# Reading a Nanobody Interface, One Replacement at a Time

The target is a glutaredoxin domain-containing protein from a eukaryote, and the binder is a nanobody; each chain is numbered sequentially from its first residue as shown.

Target sequence: MLEKSGTLAEDIVWSAINQNSLVLFSKSYCPYCKKTKETLAALGAKPLVFELDLREDGAAIQAFLFRLTRQSTVPNLFIKTKSVGGNDDVQALQRSGELVERLKKVRAIV

Starting binder sequence: QVQLQESGGGLVQPGGSLRLSCAASGTETLSDAVGWYRQAPGKERELVASINNGGLIFYAESVEGRFTISRDNVKNTLYLQMNSLKPEDTAMYYCRDFITKSWGQGTQVTVSS

Modelled complex:
Amino acid sequence: MLEKSGTLAEDIVWSAINQNSLVLFSKSYCPYCKKTKETLAALGAKPLVFELDLREDGAAIQAFLFRLTRQSTVPNLFIKTKSVGGNDDVQALQRSGELVERLKKVRAIV
Amino acid sequence: QVQLQESGGGLVQPGGSLRLSCAASGTETLSDAVGWYRQAPGKERELVASINNGGLIFYAESVEGRFTISRDNVKNTLYLQMNSLKPEDTAMYYCRDFITKSWGQGTQVTVSS
Repeated sequence: MLEKSGTLAEDIVWSAINQNSLVLFSKSYCPYCKKTKETLAALGAKPLVFELDLREDGAAIQAFLFRLTRQSTVPNLFIKTKSVGGNDDVQALQRSGELVERLKKVRAIV
Repeated sequence: QVQLQESGGGLVQPGGSLRLSCAASGTETLSDAVGWYRQAPGKERELVASINNGGLIFYAESVEGRFTISRDNVKNTLYLQMNSLKPEDTAMYYCRDFITKSWGQGTQVTVSS
């Protein structure tokens, strides 16, 4: 069999951000992740969420996200393939009104 | 799944250059996100470089500045230009389509005086 392994962490990240308009890498217990989810929900956005603490490959995904974005923490939000950053970055975009504009541009909200 | 075929490997002296190619077979196309891995004897496979159609590019630190990944969507081909080759670049090089989860069969690069 030519394929030596199943799904790679790189596969997960690349597939998610290329195939979905809004992707959130998260941990289920993280209060900053909860705040980010609430901010997005208030705008009517529904991200594809990866709860890294609930996945066997979660640490590998987080390690690759660091190599790709230089952010080692969650939440780690992507709008299309563009990294937004963590909760502080999301809240800053919300305060400026830019978050709504970017979400509409990629049709993550109406 | 996309079937992938690498080419362009060979024996080269240190400091030399090679260009690897990866093509999808038949009527298949490369997906939006593709890359190159390598595996030296006795070592784990490592990501060398990746690229998507949106222009997001990643390089491993060990190859940055020496290797250039590119794609030609007209020819449906992924490339890796390898300059300033070192003996530690010796490995089997594999093309990966991250979306279809397909591997090529590999092309050997050997850097030796």

Structures and binding outcomes alike are computed, read from predicted complexes and their interface scores, and none is measured.

## 1. L56W

The starting design is the first baseline. The first candidate replaces L56, a CDR2 residue whose side chain rests on target W14, with tryptophan.

With L56W installed, the binder is predicted to prove an equivalent binder, so the baseline stays as it was. W56 keeps W14 and reaches target L68, T69 and F78 as well. Elsewhere, binder N52 loses its hydrogen bond to target N18, and R96 loses its contact with L8. The new contacts may simply be offset by those losses.

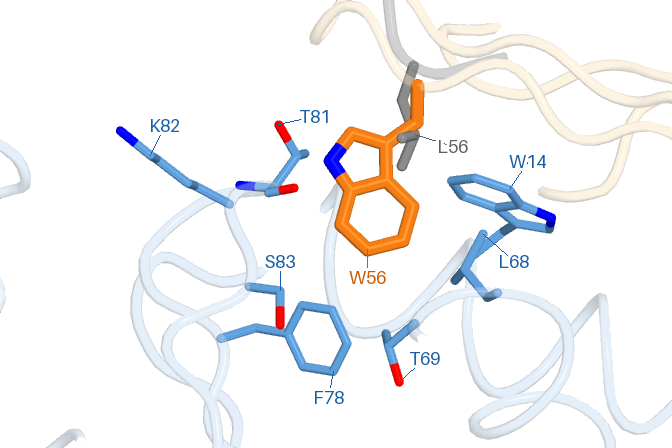
Close-up of L56W, with the old side chain in gray, the new one in orange and target residues, including W14, L68, T69 and F78, in blue. Only one of the repeated predictions is pictured each time, with dashes for its possible hydrogen bonds; the text counts only contacts that most of the models share.

## 2. F98L

F98 lies in CDR3. Its ring sits against target E10, D11 and W14, while its backbone hydrogen-bonds to S15. This candidate puts leucine there.

The predicted outcome of F98L is a loss of binding to the target, and the baseline is kept. L98 touches only W14, the backbone hydrogen bond is gone, and the whole binder settles in a shifted pose. Leucine is greasy but has no aromatic ring, which is probably a poorer match for a tryptophan.

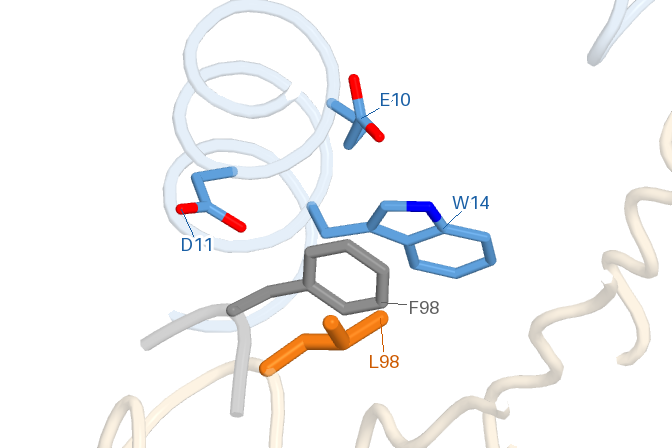
Close-up of F98L beside target E10, D11 and W14.

## 3. F98Y

The same CDR3 position is tried with tyrosine, which keeps the ring of F98 and adds a hydroxyl. The residue being replaced still contacts E10, D11 and W14 and makes the backbone hydrogen bond to S15.

Predicted affinity class for F98Y: improved. Y98 is carried forward into the new baseline. Its listed contacts are the same as before, and R96 even loses its touch on target L8, so the contacts do not explain the gain. The hydroxyl may suit the polar surroundings near E10 and D11.

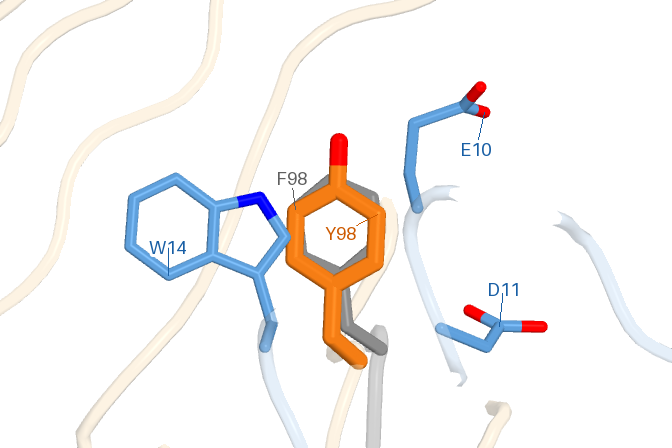
Close-up of F98Y beside target E10, D11 and W14.

## 4. Y98V

Y98, now part of the baseline, covers target E10, D11 and W14 and holds S15 through its backbone. The candidate replaces it with valine, a much smaller side chain.

Relative to the baseline, Y98V probably binds much worse, as modelled, and Y98 stays. V98 only grazes D11, W14 and S15. Neighboring contacts go too: binder D32 with N18, Y37 with L8 and I99 with S15. Valine is likely too short, and lacks the ring, to fill the space beside W14.

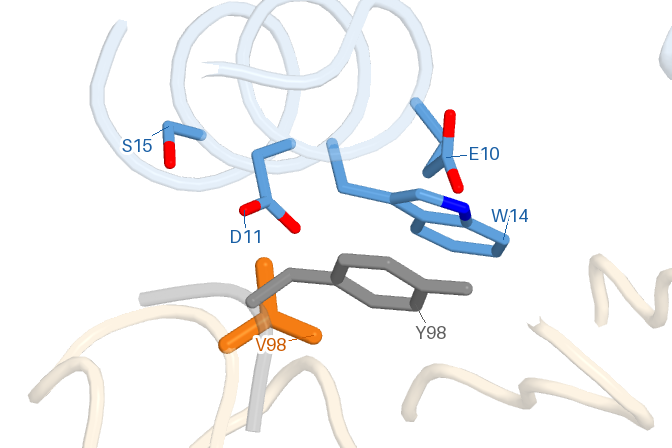
Close-up of Y98V beside target E10, D11, W14 and S15.

## 5. A33V

A33 is a small CDR1 residue lying against target W14. Valine adds a little bulk without adding polarity.

A33V in the binder, when compared with the baseline, is expected to produce equivalent binding; the baseline is unchanged. V33 touches both W14 and N18, and binder Q39 and R96 gain contacts with L2 and L8. In exchange, D32 leaves N18, N52 leaves W14 and L56 leaves L68. Gains and losses appear to balance.

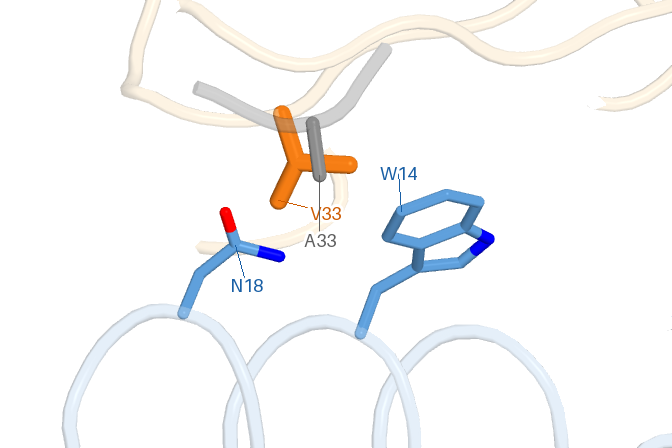
Close-up of A33V beside target W14 and N18.

## 6. S50Y

S50, in CDR2, is another small residue against target W14. Here it becomes tyrosine, which is far larger.

Honestly, the S50Y mutant looks like a large step backward in the predictions, and S50 is retained. Y50 still meets W14 and even gains a hydrogen bond to N18, but the pose shifts. Binder A33 and N52 come away from W14, and D32 loses N18. The likely reason is size: there seems to be too little room here for a large ring.

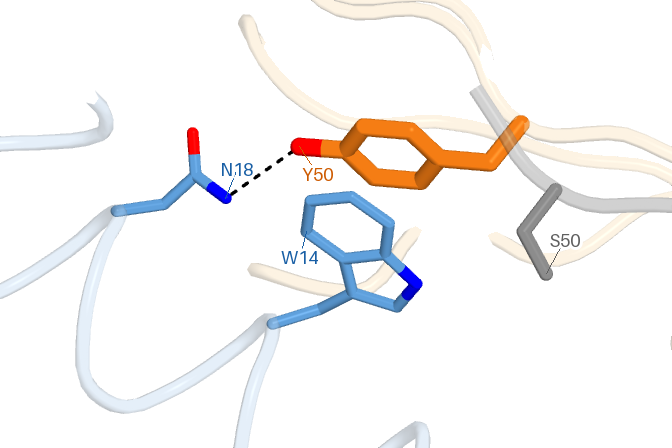
Close-up of S50Y beside target W14 and N18.

## 7. N52L + R96D + Y98V + I99L

Four replacements arrive together. In CDR2, N52 contacts target W14. In CDR3, R96 forms a salt bridge with D11, Y98 covers E10, D11 and W14, and I99 rests on S15 and Q19.

With N52L + R96D + Y98V + I99L installed, the binder is predicted to prove a far inferior binder, and none of the four is kept. The model finds no dependable docked arrangement, so there are no new contacts to interpret. R96D puts a negative charge where a positive one faced D11, which probably hurts, but the blame cannot be divided among the four.

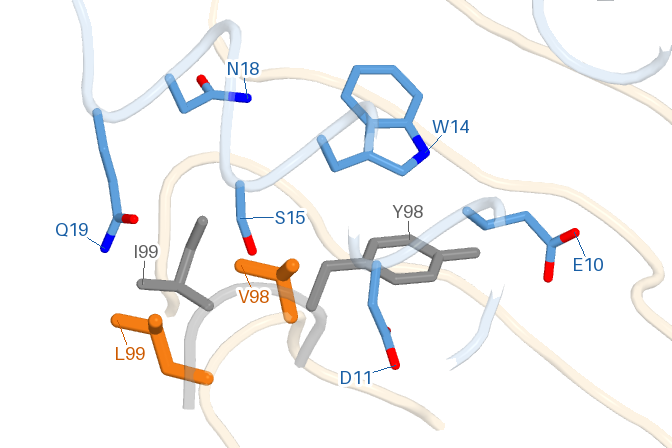
Close-up of Y98V and I99L, laid onto the earlier design's pose, near target E10, D11, W14, S15, N18 and Q19.

## 8. Y98M

Position 98 is tested with methionine, long and flexible but not aromatic. Y98 contacts target E10, D11 and W14, with its backbone bonded to S15.

The predicted outcome of Y98M is a loss of binding to the target, so tyrosine remains. M98 keeps E10, W14 and the backbone hydrogen bond, but drops D11. With so much preserved, the missing aromatic ring is a plausible cause.

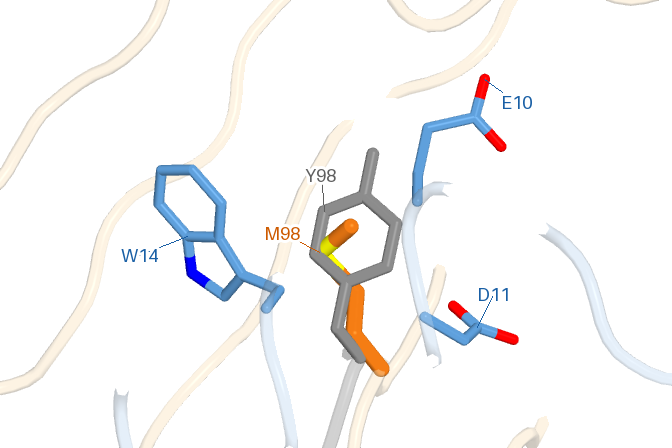
Close-up of Y98M beside target E10, D11 and W14.

## 9. I51P + N52Y + R96S + Y98H

This candidate changes two CDR2 and two CDR3 residues. I51 only skims target W14, N52 rests on it, R96 pairs with D11, and Y98 spans E10, D11 and W14.

Predicted affinity class for I51P + N52Y + R96S + Y98H: severely compromised. The baseline is unchanged. Once more the predicted pose is too uncertain to yield contacts. Serine cannot replace the charge of R96, a likely part of the problem, though the set does not separate the four effects.

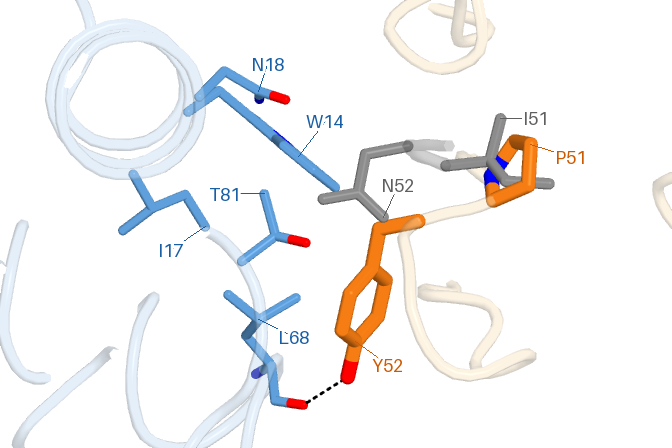
Close-up of I51P and N52Y near target W14, I17, N18, L68 and T81.

## 10. D32A + I51T + N52F + R96W

Another group of four spans all three CDRs. D32, in CDR1, contacts target N18; I51 and N52, in CDR2, lie near W14; and R96, in CDR3, holds D11 by a salt bridge.

Relative to the baseline, D32A + I51T + N52F + R96W probably binds much worse, by prediction, and all four are dropped. No trustworthy placement on the target emerges. Tryptophan at 96 is large but uncharged, so the salt bridge has no substitute; how much each change contributes stays unknown.

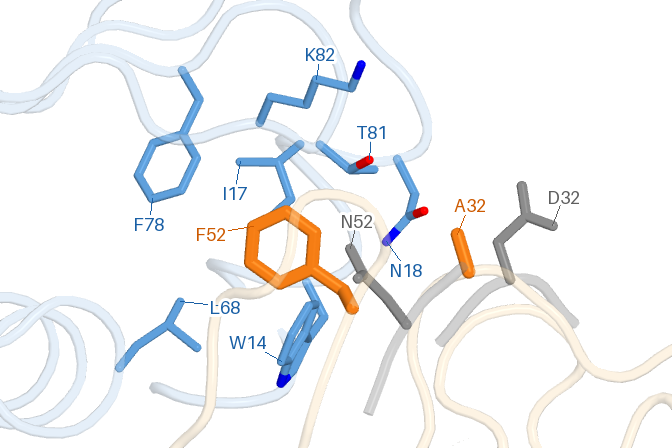
Close-up of D32A and N52F near target W14, I17, N18, L68, F78, T81 and K82.

## 11. A33E

A33, the small CDR1 residue against target W14, is now replaced with glutamate, which is longer and negatively charged.

A33E in the binder, when compared with the baseline, is expected to produce much looser binding, and alanine stays. The model no longer places the binder with confidence. Since valine is tolerated at this position, modest bulk is not the obvious fault; a charge pressed against an aromatic surface is the likelier one.

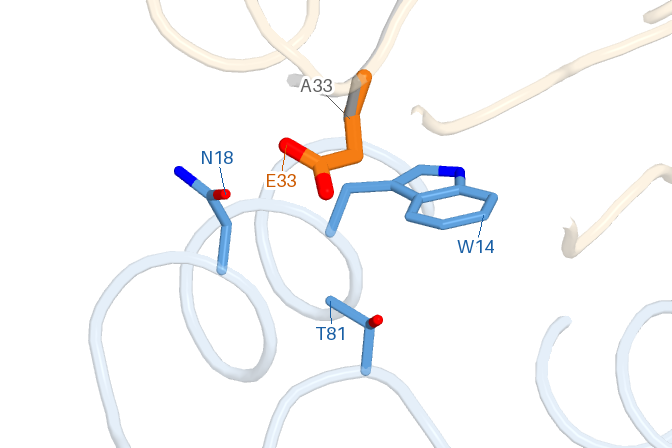
Close-up of A33E near target W14, N18 and T81.

## 12. F58I

F58, in CDR2, lies against target R67. Isoleucine is smaller and not aromatic, but still hydrophobic.

Honestly, the F58I mutant looks like an improvement in the predictions, and I58 joins Y98 in the new baseline. I58 contacts F64 and L68 in place of R67. A compact hydrophobic side chain probably suits these two apolar neighbors better than it would a charged one.

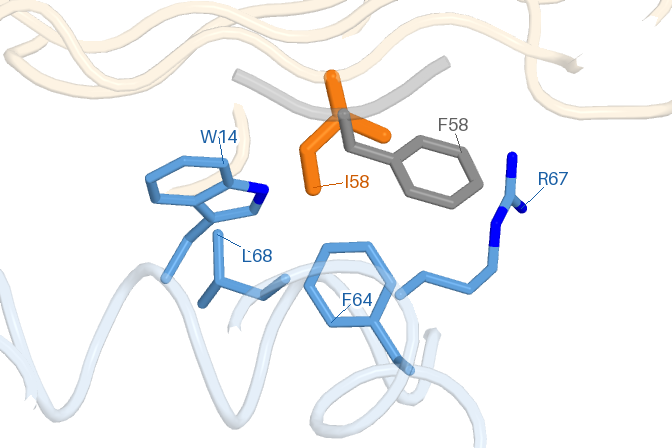
Close-up of F58I beside target W14, F64, R67 and L68.

## 13. E28V

E28 is in CDR1 but makes no steady contact with the target. Valine removes its charge.

With E28V installed, the binder is predicted to prove an equivalent binder, and the baseline keeps E28. V28 has no steady contact either, which fits the absence of an effect.

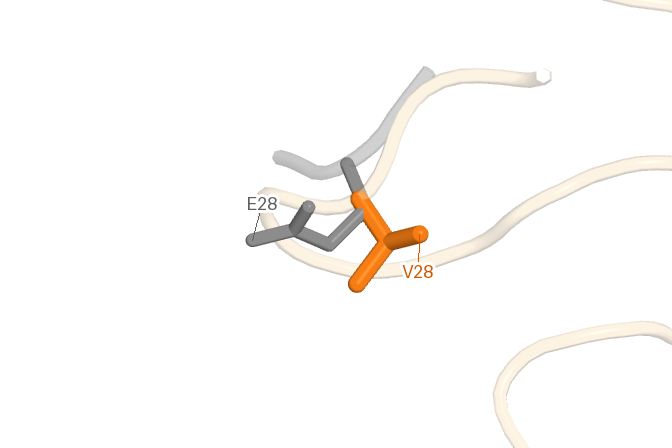
Close-up of E28V, with no target residue close enough to be drawn.

## 14. R96S

R96, in CDR3, makes a salt bridge with target D11, and its side chain hydrogen-bonds to the backbone of G6. Serine is tested here as a single replacement.

The predicted outcome of R96S is a large loss of binding to the target, so arginine stays. The confident pose disappears. Serine is short and neutral, so it cannot form the salt bridge, and this time no other replacement shares the blame.

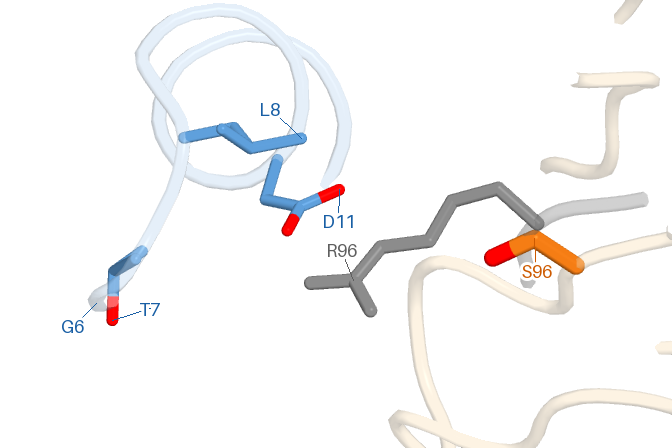
Close-up of R96S near target G6, T7, L8 and D11.

## 15. G54D + G55D + L56T + Y98F

Three neighboring CDR2 residues change along with one in CDR3. G54 and G55 have no steady target contact, L56 touches W14 and L68, and Y98 covers E10, D11 and W14 with its backbone bonded to S15.

Predicted affinity class for G54D + G55D + L56T + Y98F: improved. All four are carried forward, alongside I58. D54 gains a hydrogen bond to target T81, D55 still touches nothing steadily, and T56 keeps W14 but not L68. F98 retains its three side-chain contacts without the backbone hydrogen bond. Binder L47, Y94 and K101 pick up F64, L2 and T7, while S50 loses W14 and R96 loses G6. The D54 bond is an attractive explanation, but no single replacement can claim the gain.

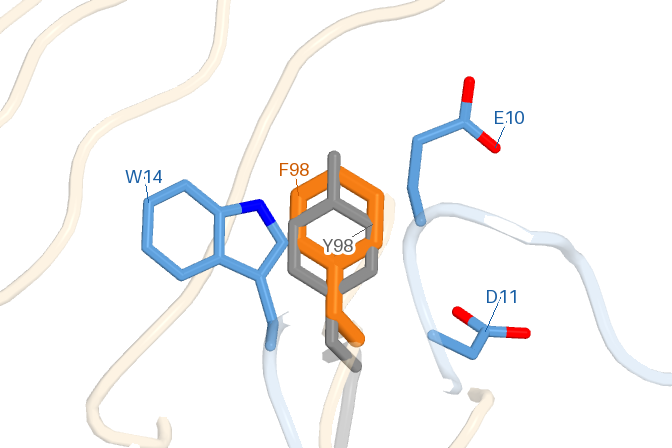
Close-up of Y98F beside target E10, D11 and W14.

## 16. F98K

F98 again lies against target E10, D11 and W14. Lysine offers a long chain with a positive charge.

Relative to the baseline, F98K probably binds much worse, as computed, and F98 is kept. No reliable pose remains. The acidic E10 and D11 might seem to invite a positive charge, but that evidently does not make up for losing the ring beside W14.

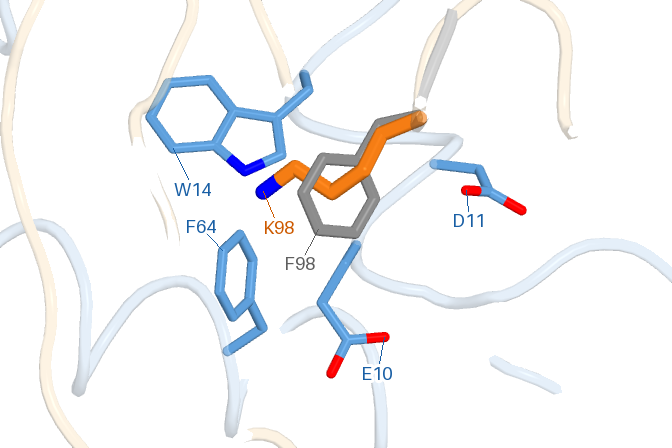
Close-up of F98K, laid onto the earlier design's pose, near target E10, D11, W14 and F64.

## The final design

The best design is the candidate from section 15, predicted to bind far better than the start. It differs from the start by G54D, G55D, L56T and F58I; position 98 has returned to its original phenylalanine.

Final binder sequence: QVQLQESGGGLVQPGGSLRLSCAASGTETLSDAVGWYRQAPGKERELVASINNDDTIIYAESVEGRFTISRDNVKNTLYLQMNSLKPEDTAMYYCRDFITKSWGQGTQVTVSS

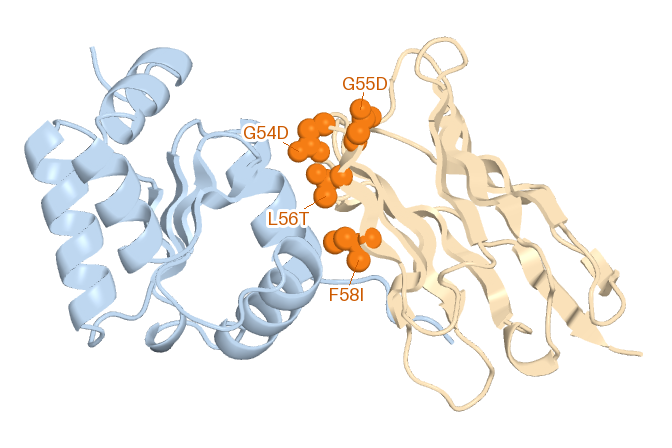
The whole final complex, with the target in pale blue, the binder in pale orange and the side chains that differ from the start as orange spheres.

## What this target wants from a binder

The predictions favor a binder built around target W14. Position 98 needs an aromatic side chain: leucine, methionine, valine and lysine all fall short there. Tyrosine beats phenylalanine in the one direct comparison, yet phenylalanine returns within a better group, so the choice between them remains open.

Position 96 should stay arginine, facing D11; every candidate without it fares far worse, including the single change to serine. Positions 33 and 50 call for small side chains near W14. Valine is tolerated at 33, but glutamate there and tyrosine at 50 are to be avoided.

At 58, a compact hydrophobic residue suits F64 and L68. Aspartate at 54 is promising for its hydrogen bond to T81, though it was never tested alone. Position 56 seems forgiving: tryptophan changes little, and threonine appears in the best design. Replacements at 32, 51 and 52 were tried only in failing groups, so their own effects are unresolved. Position 28, away from the target, offers little leverage.